The target is the beta-lactamase hydrolase-like protein phosphatase-like domain-containing protein from Alphaproteobacteria.

Target sequence: MDLRKLHPGLSVSGQIKPADLSAIKEAGFRTIICNRPDQEEPGQPTYAEIEKTAKSLGLETVYQPITPGVISMQDVEDFASNCARQPAPVLAYCRTGARSETLWSMVKQ

Starting minibinder sequence: GVRIEMVKGSNSPEAEELSKEIARRLKRPLVEEPDMTVPARIKGYLVTVKSRRERDSIEVSIILKDKKGREYPFRFRLILQ

This is the structural model for those sequences.
Amino acid sequence: MDLRKLHPGLSVSGQIKPADLSAIKEAGFRTIICNRPDQEEPGQPTYAEIEKTAKSLGLETVYQPITPGVISMQDVEDFASNCARQPAPVLAYCRTGARSETLWSMVKQ
Amino acid sequence: GVRIEMVKGSNSPEAEELSKEIARRLKRPLVEEPDMTVPARIKGYLVTVKSRRERDSIEVSIILKDKKGREYPFRFRLILQ
Repeated sequence: MDLRKLHPGLSVSGQIKPADLSAIKEAGFRTIICNRPDQEEPGQPTYAEIEKTAKSLGLETVYQPITPGVISMQDVEDFASNCARQPAPVLAYCRTGARSETLWSMVKQ
Repeated sequence: GVRIEMVKGSNSPEAEELSKEIARRLKRPLVEEPDMTVPARIKGYLVTVKSRRERDSIEVSIILKDKKGREYPFRFRLILQ
């Protein structure tokens, strides 16, 4: 599981699996944000599968899917709002973490 | 590795410094997922970042537009190895 810490309350990663969630909880994360639309690749865990296991561990979850190449001003503002409203630290993920990192890079100045 | 090569800087020191900071932050994610347009509001500018994968590089433009509507373009290339 390759996490990249972007600031004290936010890390990003590529796709996670339900089996990763115990370690994510133990690392101190409180919230998972899924930036990856379902059905991007064969064998991809669905948001619902991640959500189910995360909730059983007491993690908050948010579904904010971002289609590759299609980012709006609203997407950037919604990501900022989700990060601010949800318990920190937050882990945001997509396929590689790149979309999540792009959103964050354009939010905070 | 990935190297940033500046193609055209901005004619405003303030706009150029902000554009360089944006470029630094976006280096990693644009290498992983190019071919996007990303808008934002940063430090009083309306910012548009556009990226396009070419064969051996990713071409990136950043346009900052101030409140008076003046545009400050900044272009750079991410060199893939």

All structures and binding effects here are computed rather than measured.

## Mutant 1: R28M

The parent sequence, meaning the best design so far, is initially the starting minibinder. Its Arg28, in helix 1, rests against the like-charged target Arg4. The R28M change is predicted to be roughly neutral for binding and is not kept. Met28 makes no lasting target contact, so lost packing may offset any relief from repulsion.

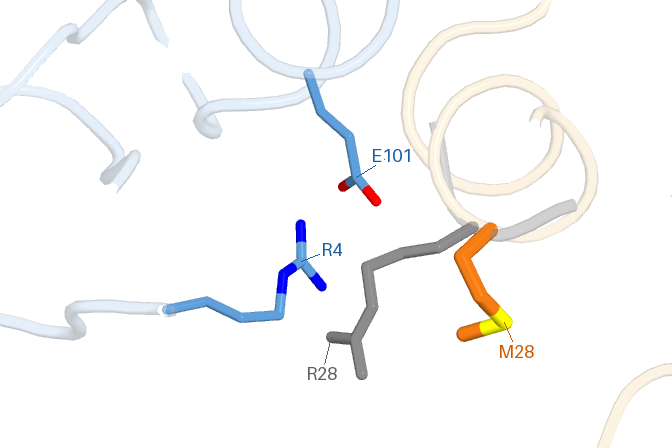
R28M beside target Arg4 and Glu101, with the old side chain gray, the new one orange and target residues blue. Each close-up shows one of several predicted models, with close polar atoms joined by dashes; the description keeps to bonds found in a majority of the models.

## Mutant 2: P29V, R41K, I42W

Binder Pro29, in helix 1, touches target Ala98 and Glu101. In strand 2, Arg41 touches target Met73 and forms a salt bridge with Glu77, while Ile42 meets target Met106 and Gln109. These substitutions are estimated to diminish binding greatly. No reliable complex emerges, and their effects cannot be separated.

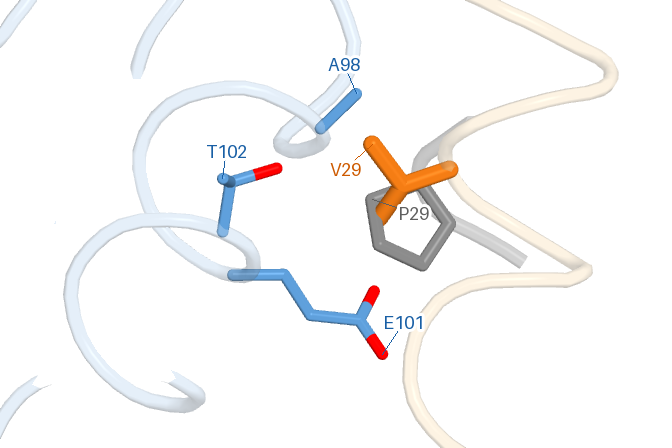
P29V near target Ala98, Glu101 and Thr102.

## Mutant 3: L26H, E32I, M36Q

In helix 1, binder Leu26 lies against target Thr102, Ser105 and Met106, and Glu32 grazes target Arg95, Thr96 and Ala98. Binder Met36, in strand 2, contacts target Gly69 and Thr102. The predicted change in binding is a large decrease. The binder's placement becomes uncertain, possibly because polar histidine fits poorly in leucine's place.

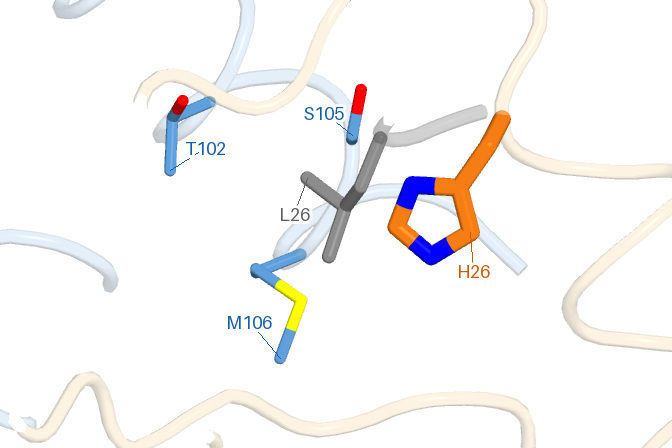
L26H overlaid on the parent's pose, with target Thr102, Ser105 and Met106.

## Mutant 4: M36Q

Only binder Met36, against target Gly69 and Thr102, changes here. Modelled recognition of the target about equals that of the parent sequence, which is retained. Gln36 loses the Thr102 contact but hydrogen-bonds to the Gly69 backbone, plausibly an even trade. This points toward L26H or E32I as the trouble in mutant 3.

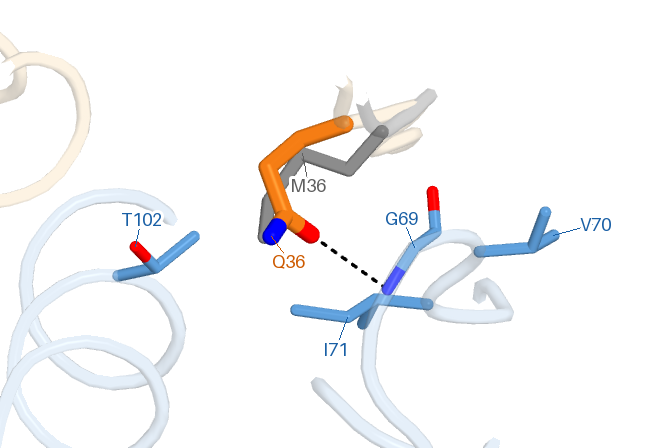
M36Q with target Gly69, Val70, Ile71 and Thr102.

## Mutant 5: L18Y, L26N, T37Q

Binder Leu18 has no regular target contact, Leu26 sits against the target helix bearing Met106, and Thr37, in strand 2, brushes target Gly69 and Ile71. All told, this mutant is predicted to bind far more weakly. It finds no dependable placement. Loss of the nonpolar Leu26 is again a suspect, though it is not isolated.

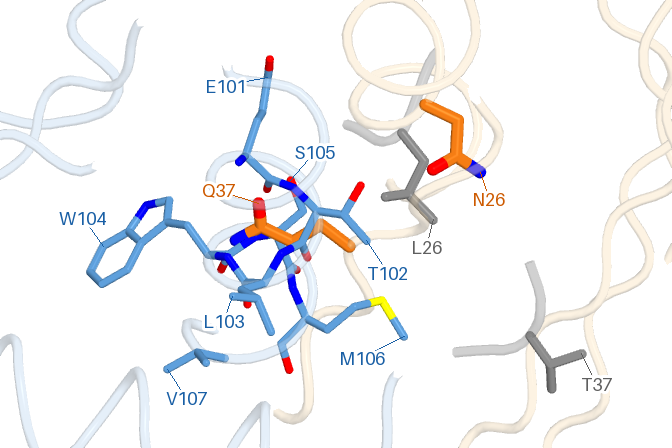
T37Q and L26N overlaid on the parent's pose, with target residues Glu101 through Val107.

## Mutant 6: P29Y, E32Y, R41Y

Tyrosines replace binder Pro29 and Glu32, both near target Ala98, and binder Arg41, the partner of target Glu77. The binder is expected to hold the target much less tightly. Crowding by the large rings is plausible, but there is no trustworthy complex to show it.

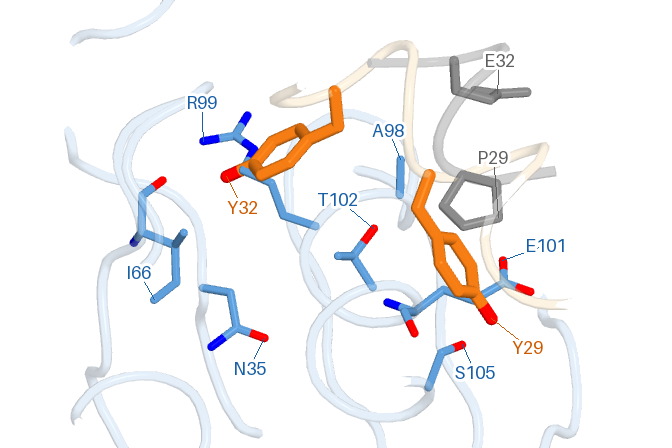
P29Y and E32Y overlaid on the parent's pose, with target residues including Ala98, Arg99 and Glu101.

## Mutant 7: V38H

Binder Val38, in strand 2, nestles among target Ile71, Thr102 and Met106. The V38H change severely hurts predicted binding. No convincing bound arrangement remains, suggesting that this largely nonpolar site needs a compact hydrophobic side chain and cannot accommodate a larger, polar ring.

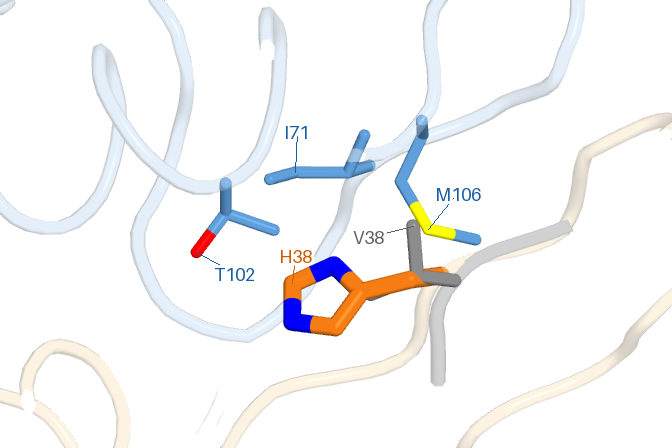
V38H among target Ile71, Thr102 and Met106.

## Mutant 8: R28P, E32Y, A40I

Binder Arg28 touches target Arg4, Glu32 skims target Thr96 and its neighbors, and Ala40, in strand 2, meets target Met106. The calculation estimates sharply diminished binding. Contacts cannot be assigned reliably. Proline, lacking a backbone hydrogen-bond donor, might distort helix 1, or isoleucine might overfill alanine's space.

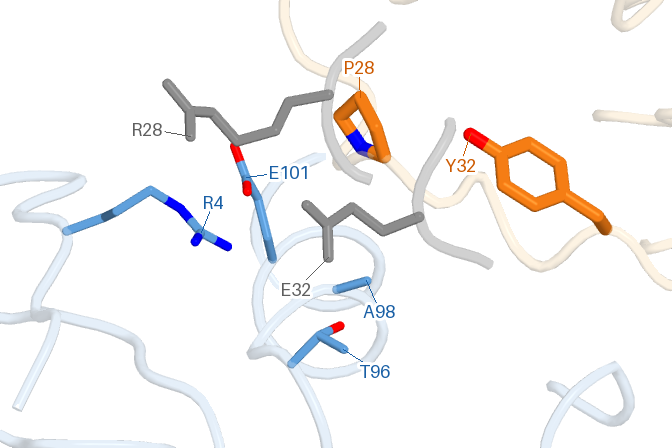
R28P and E32Y overlaid on the parent's pose, with target Arg4, Thr96, Ala98 and Glu101.

## Mutant 9: T37S

Binder Thr37 makes only light contact with target Gly69 and Ile71. The computed change in binding for T37S is essentially none, so the parent sequence stays. Ser37 forms backbone-to-backbone hydrogen bonds with both residues, while binder Met36 loses its packing against Gly69. These effects may cancel.

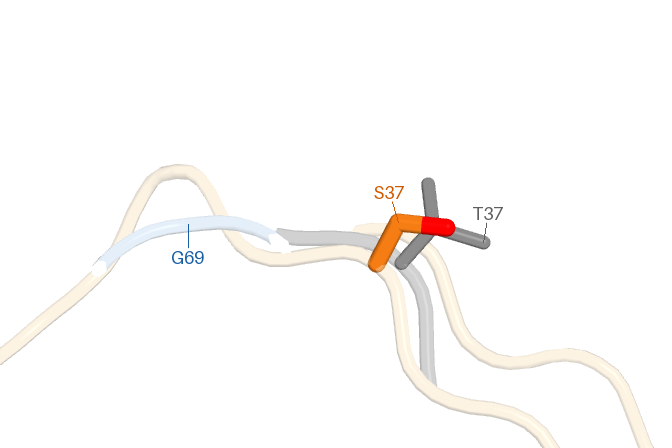
T37S beside target Gly69.

## Mutant 10: L46E

Binder Leu46, in strand 3, only just reaches target Met73. In the L46E mutant, predicted recognition is improved, and it becomes the parent sequence. Glu46 has no persistent target contact; binder Met36 gains packing against target Ile71, and Ile42 loses packing against target Met106. These shifts do not clearly explain the gain.

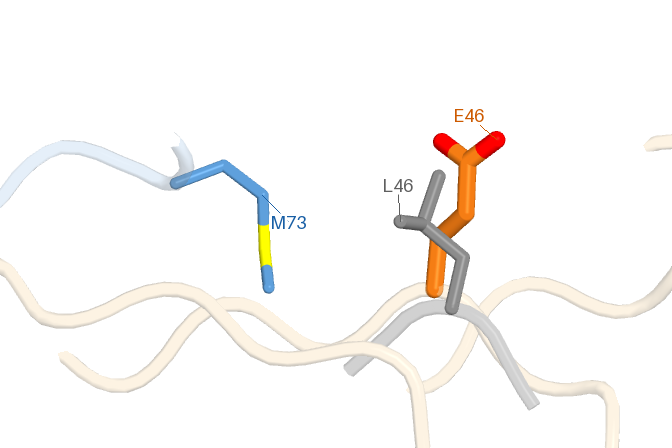
L46E near target Met73.

## Mutant 11: P29A

Binder Pro29 rests on target Ala98 and Glu101. Overall, P29A is predicted to bind much more weakly than the new parent sequence. Alanine touches the same residues, so the contacts offer no explanation. Proline's ring may fix a backbone shape that the interface needs, which would also fit the losses in mutants carrying valine or tyrosine here.

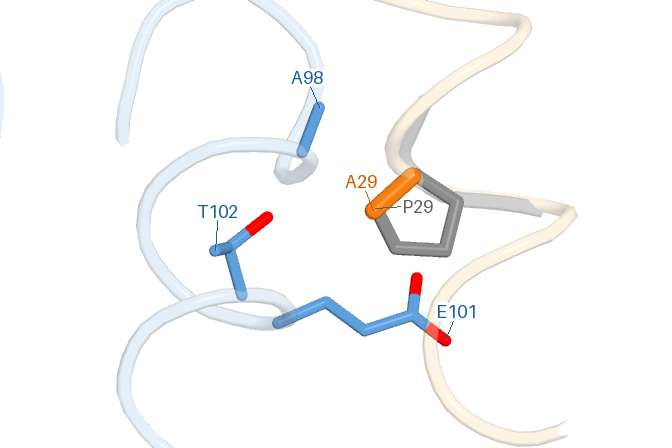
P29A with target Ala98, Glu101 and Thr102.

## Mutant 12: M36Q, I42F, K43G

Binder Met36 now contacts target Gly69 and Ile71, Ile42 grazes target Met106 and Gln109, and the loop residue Lys43 has no stable target contact. These substitutions are expected to leave the binder less tightly bound. Gln36 hydrogen-bonds to the Gly69 backbone but loses Ile71, Phe42 packs against Met106 and Gln109, and Gly43 gains no contact. Lost Ile71 packing or a floppier loop may outweigh the additions.

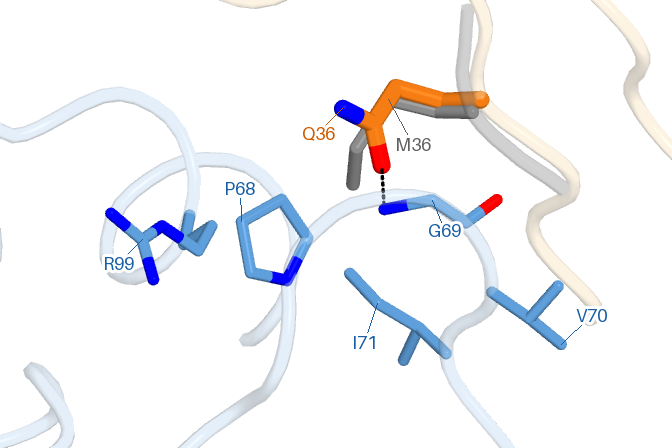
M36Q with target residues including Gly69, Ile71 and Arg99.

## Mutant 13: E33V, P39I, R41N

The binder's loop residue Glu33 forms salt bridges with target Arg95 and Arg99 and touches Ala98. Binder Pro39, in strand 2, lies along target Ile71, Ser72 and Met73, and Arg41 pairs with target Glu77. The combination is about neutral for predicted binding and is not carried forward.

Val33 keeps Ala98 and Asn41 keeps Met73, but the salt bridges vanish. Ile39 makes backbone hydrogen bonds with Ile71 and Met73, and binder Ala40, Ile42 and Glu46 gain packing against target Val76, Met106 and Met73, respectively. Better strand pairing may balance the lost charge pairs.

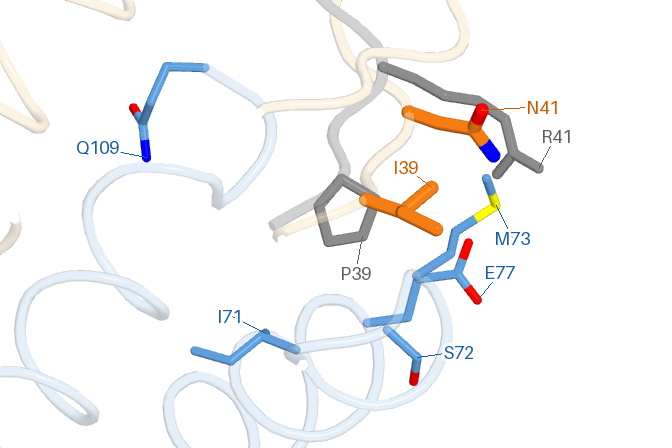
P39I and R41N with target residues including Ile71, Met73 and Glu77.

## Mutant 14: E32S

Binder Glu32 lightly touches target Arg95, Thr96 and Ala98. The model estimates that E32S diminishes binding. Ser32 gains a hydrogen bond to Thr96, but this may be worth less than a negative charge near the target's arginines.

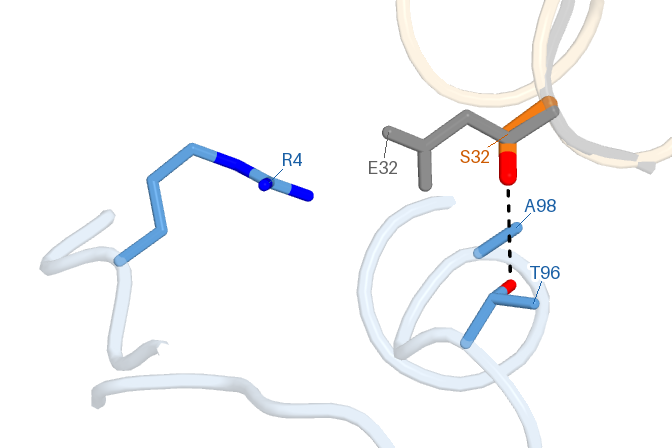
E32S near target Arg4, Thr96 and Ala98.

## Mutant 15: P29V, P39V, R41Y

Binder Pro29 meets target Ala98 and Glu101, Pro39 spans target Ile71 to Met73, and Arg41 bridges to target Glu77. Predicted binding shows a steep decrease. The complex is too uncertain to interpret, but given mutant 11, removing Pro29 could suffice.

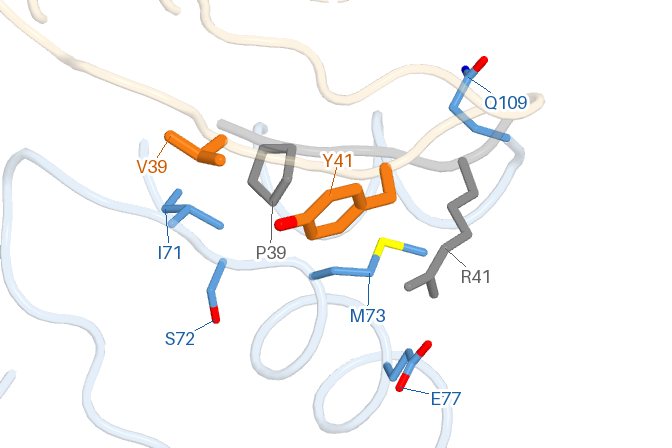
P39V and R41Y with target residues including Ile71, Met73 and Glu77.

## Mutant 16: E32N

Asparagine replaces binder Glu32, at the fringe of target Arg95, Thr96 and Ala98. Modelled recognition is poorer than in the parent sequence. Asn32 retains the same faint contacts. Since serine and asparagine are both polar but shorter and uncharged, glutamate's charge or reach probably matters.

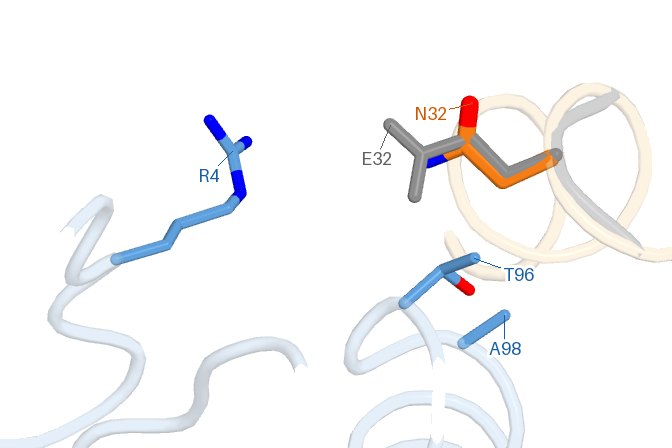
E32N near target Arg4, Thr96 and Ala98.

## Mutant 17: P39S, Y45F, I63V

Binder Pro39 contacts target Ile71, Ser72 and Met73, whereas Tyr45 in strand 3 and Ile63 in strand 4 make no sustained target contact. These substitutions are predicted to leave the binder far more tightly bound, and all are kept.

Ser39 forms backbone hydrogen bonds with Ile71 and Met73 and packs against Met73; Phe45 and Val63 remain off the interface. Binder Ala40, Ile42 and Glu46 gain the packing seen in mutant 13. Replacing proline supplies a backbone NH, which likely improves strand pairing, this time with binder Glu33 and Arg41 still available for salt bridges. Since P39S is not isolated, the other substitutions may contribute too.

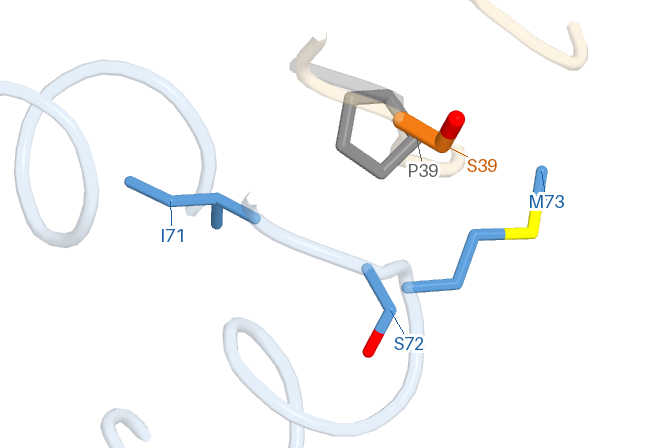
P39S alongside target Ile71, Ser72 and Met73.

## What the target asks of a binder

The best design is mutant 17, which carries P39S, Y45F, L46E and I63V and is predicted to bind far better than the start.

Final sequence: GVRIEMVKGSNSPEAEELSKEIARRLKRPLVEEPDMTVSARIKGFEVTVKSRRERDSIEVSIVLKDKKGREYPFRFRLILQ

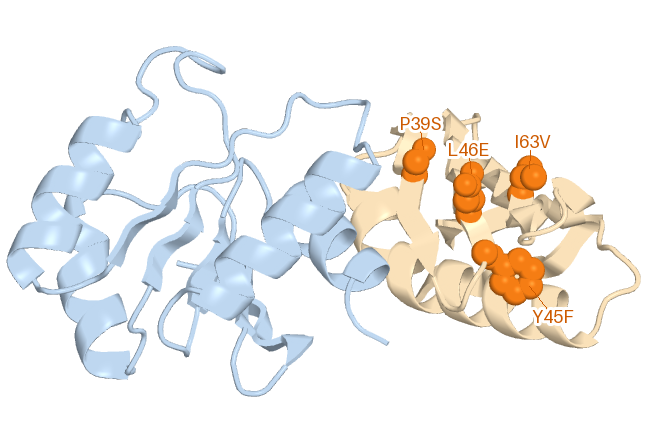
The final complex, with the target pale blue, the binder pale orange and side chains that differ from the start as orange spheres.

The predictions favor a binder whose strand 2 pairs, through the backbone at positions 37 and 39, with target Gly69, Ile71 and Met73. That pairing appears to suit a non-proline residue at 39, while 37 tolerates threonine or serine. They also favor compact, nonpolar Val38, and probably Leu26, against target Thr102 and Met106, with binder Ala40 and Ile42 extending the hydrophobic patch.

Around this core, the predictions favor keeping binder Pro29, acidic Glu32 and probably Glu33 near target Arg95 and Arg99, and probably binder Arg41 opposite target Glu77. Glutamate is preferred to leucine at binder position 46, for unclear reasons. They argue against histidine at 38, replacing Pro29, giving up the charge at 32 for a hydrogen bond and, less certainly, polar residues at 26.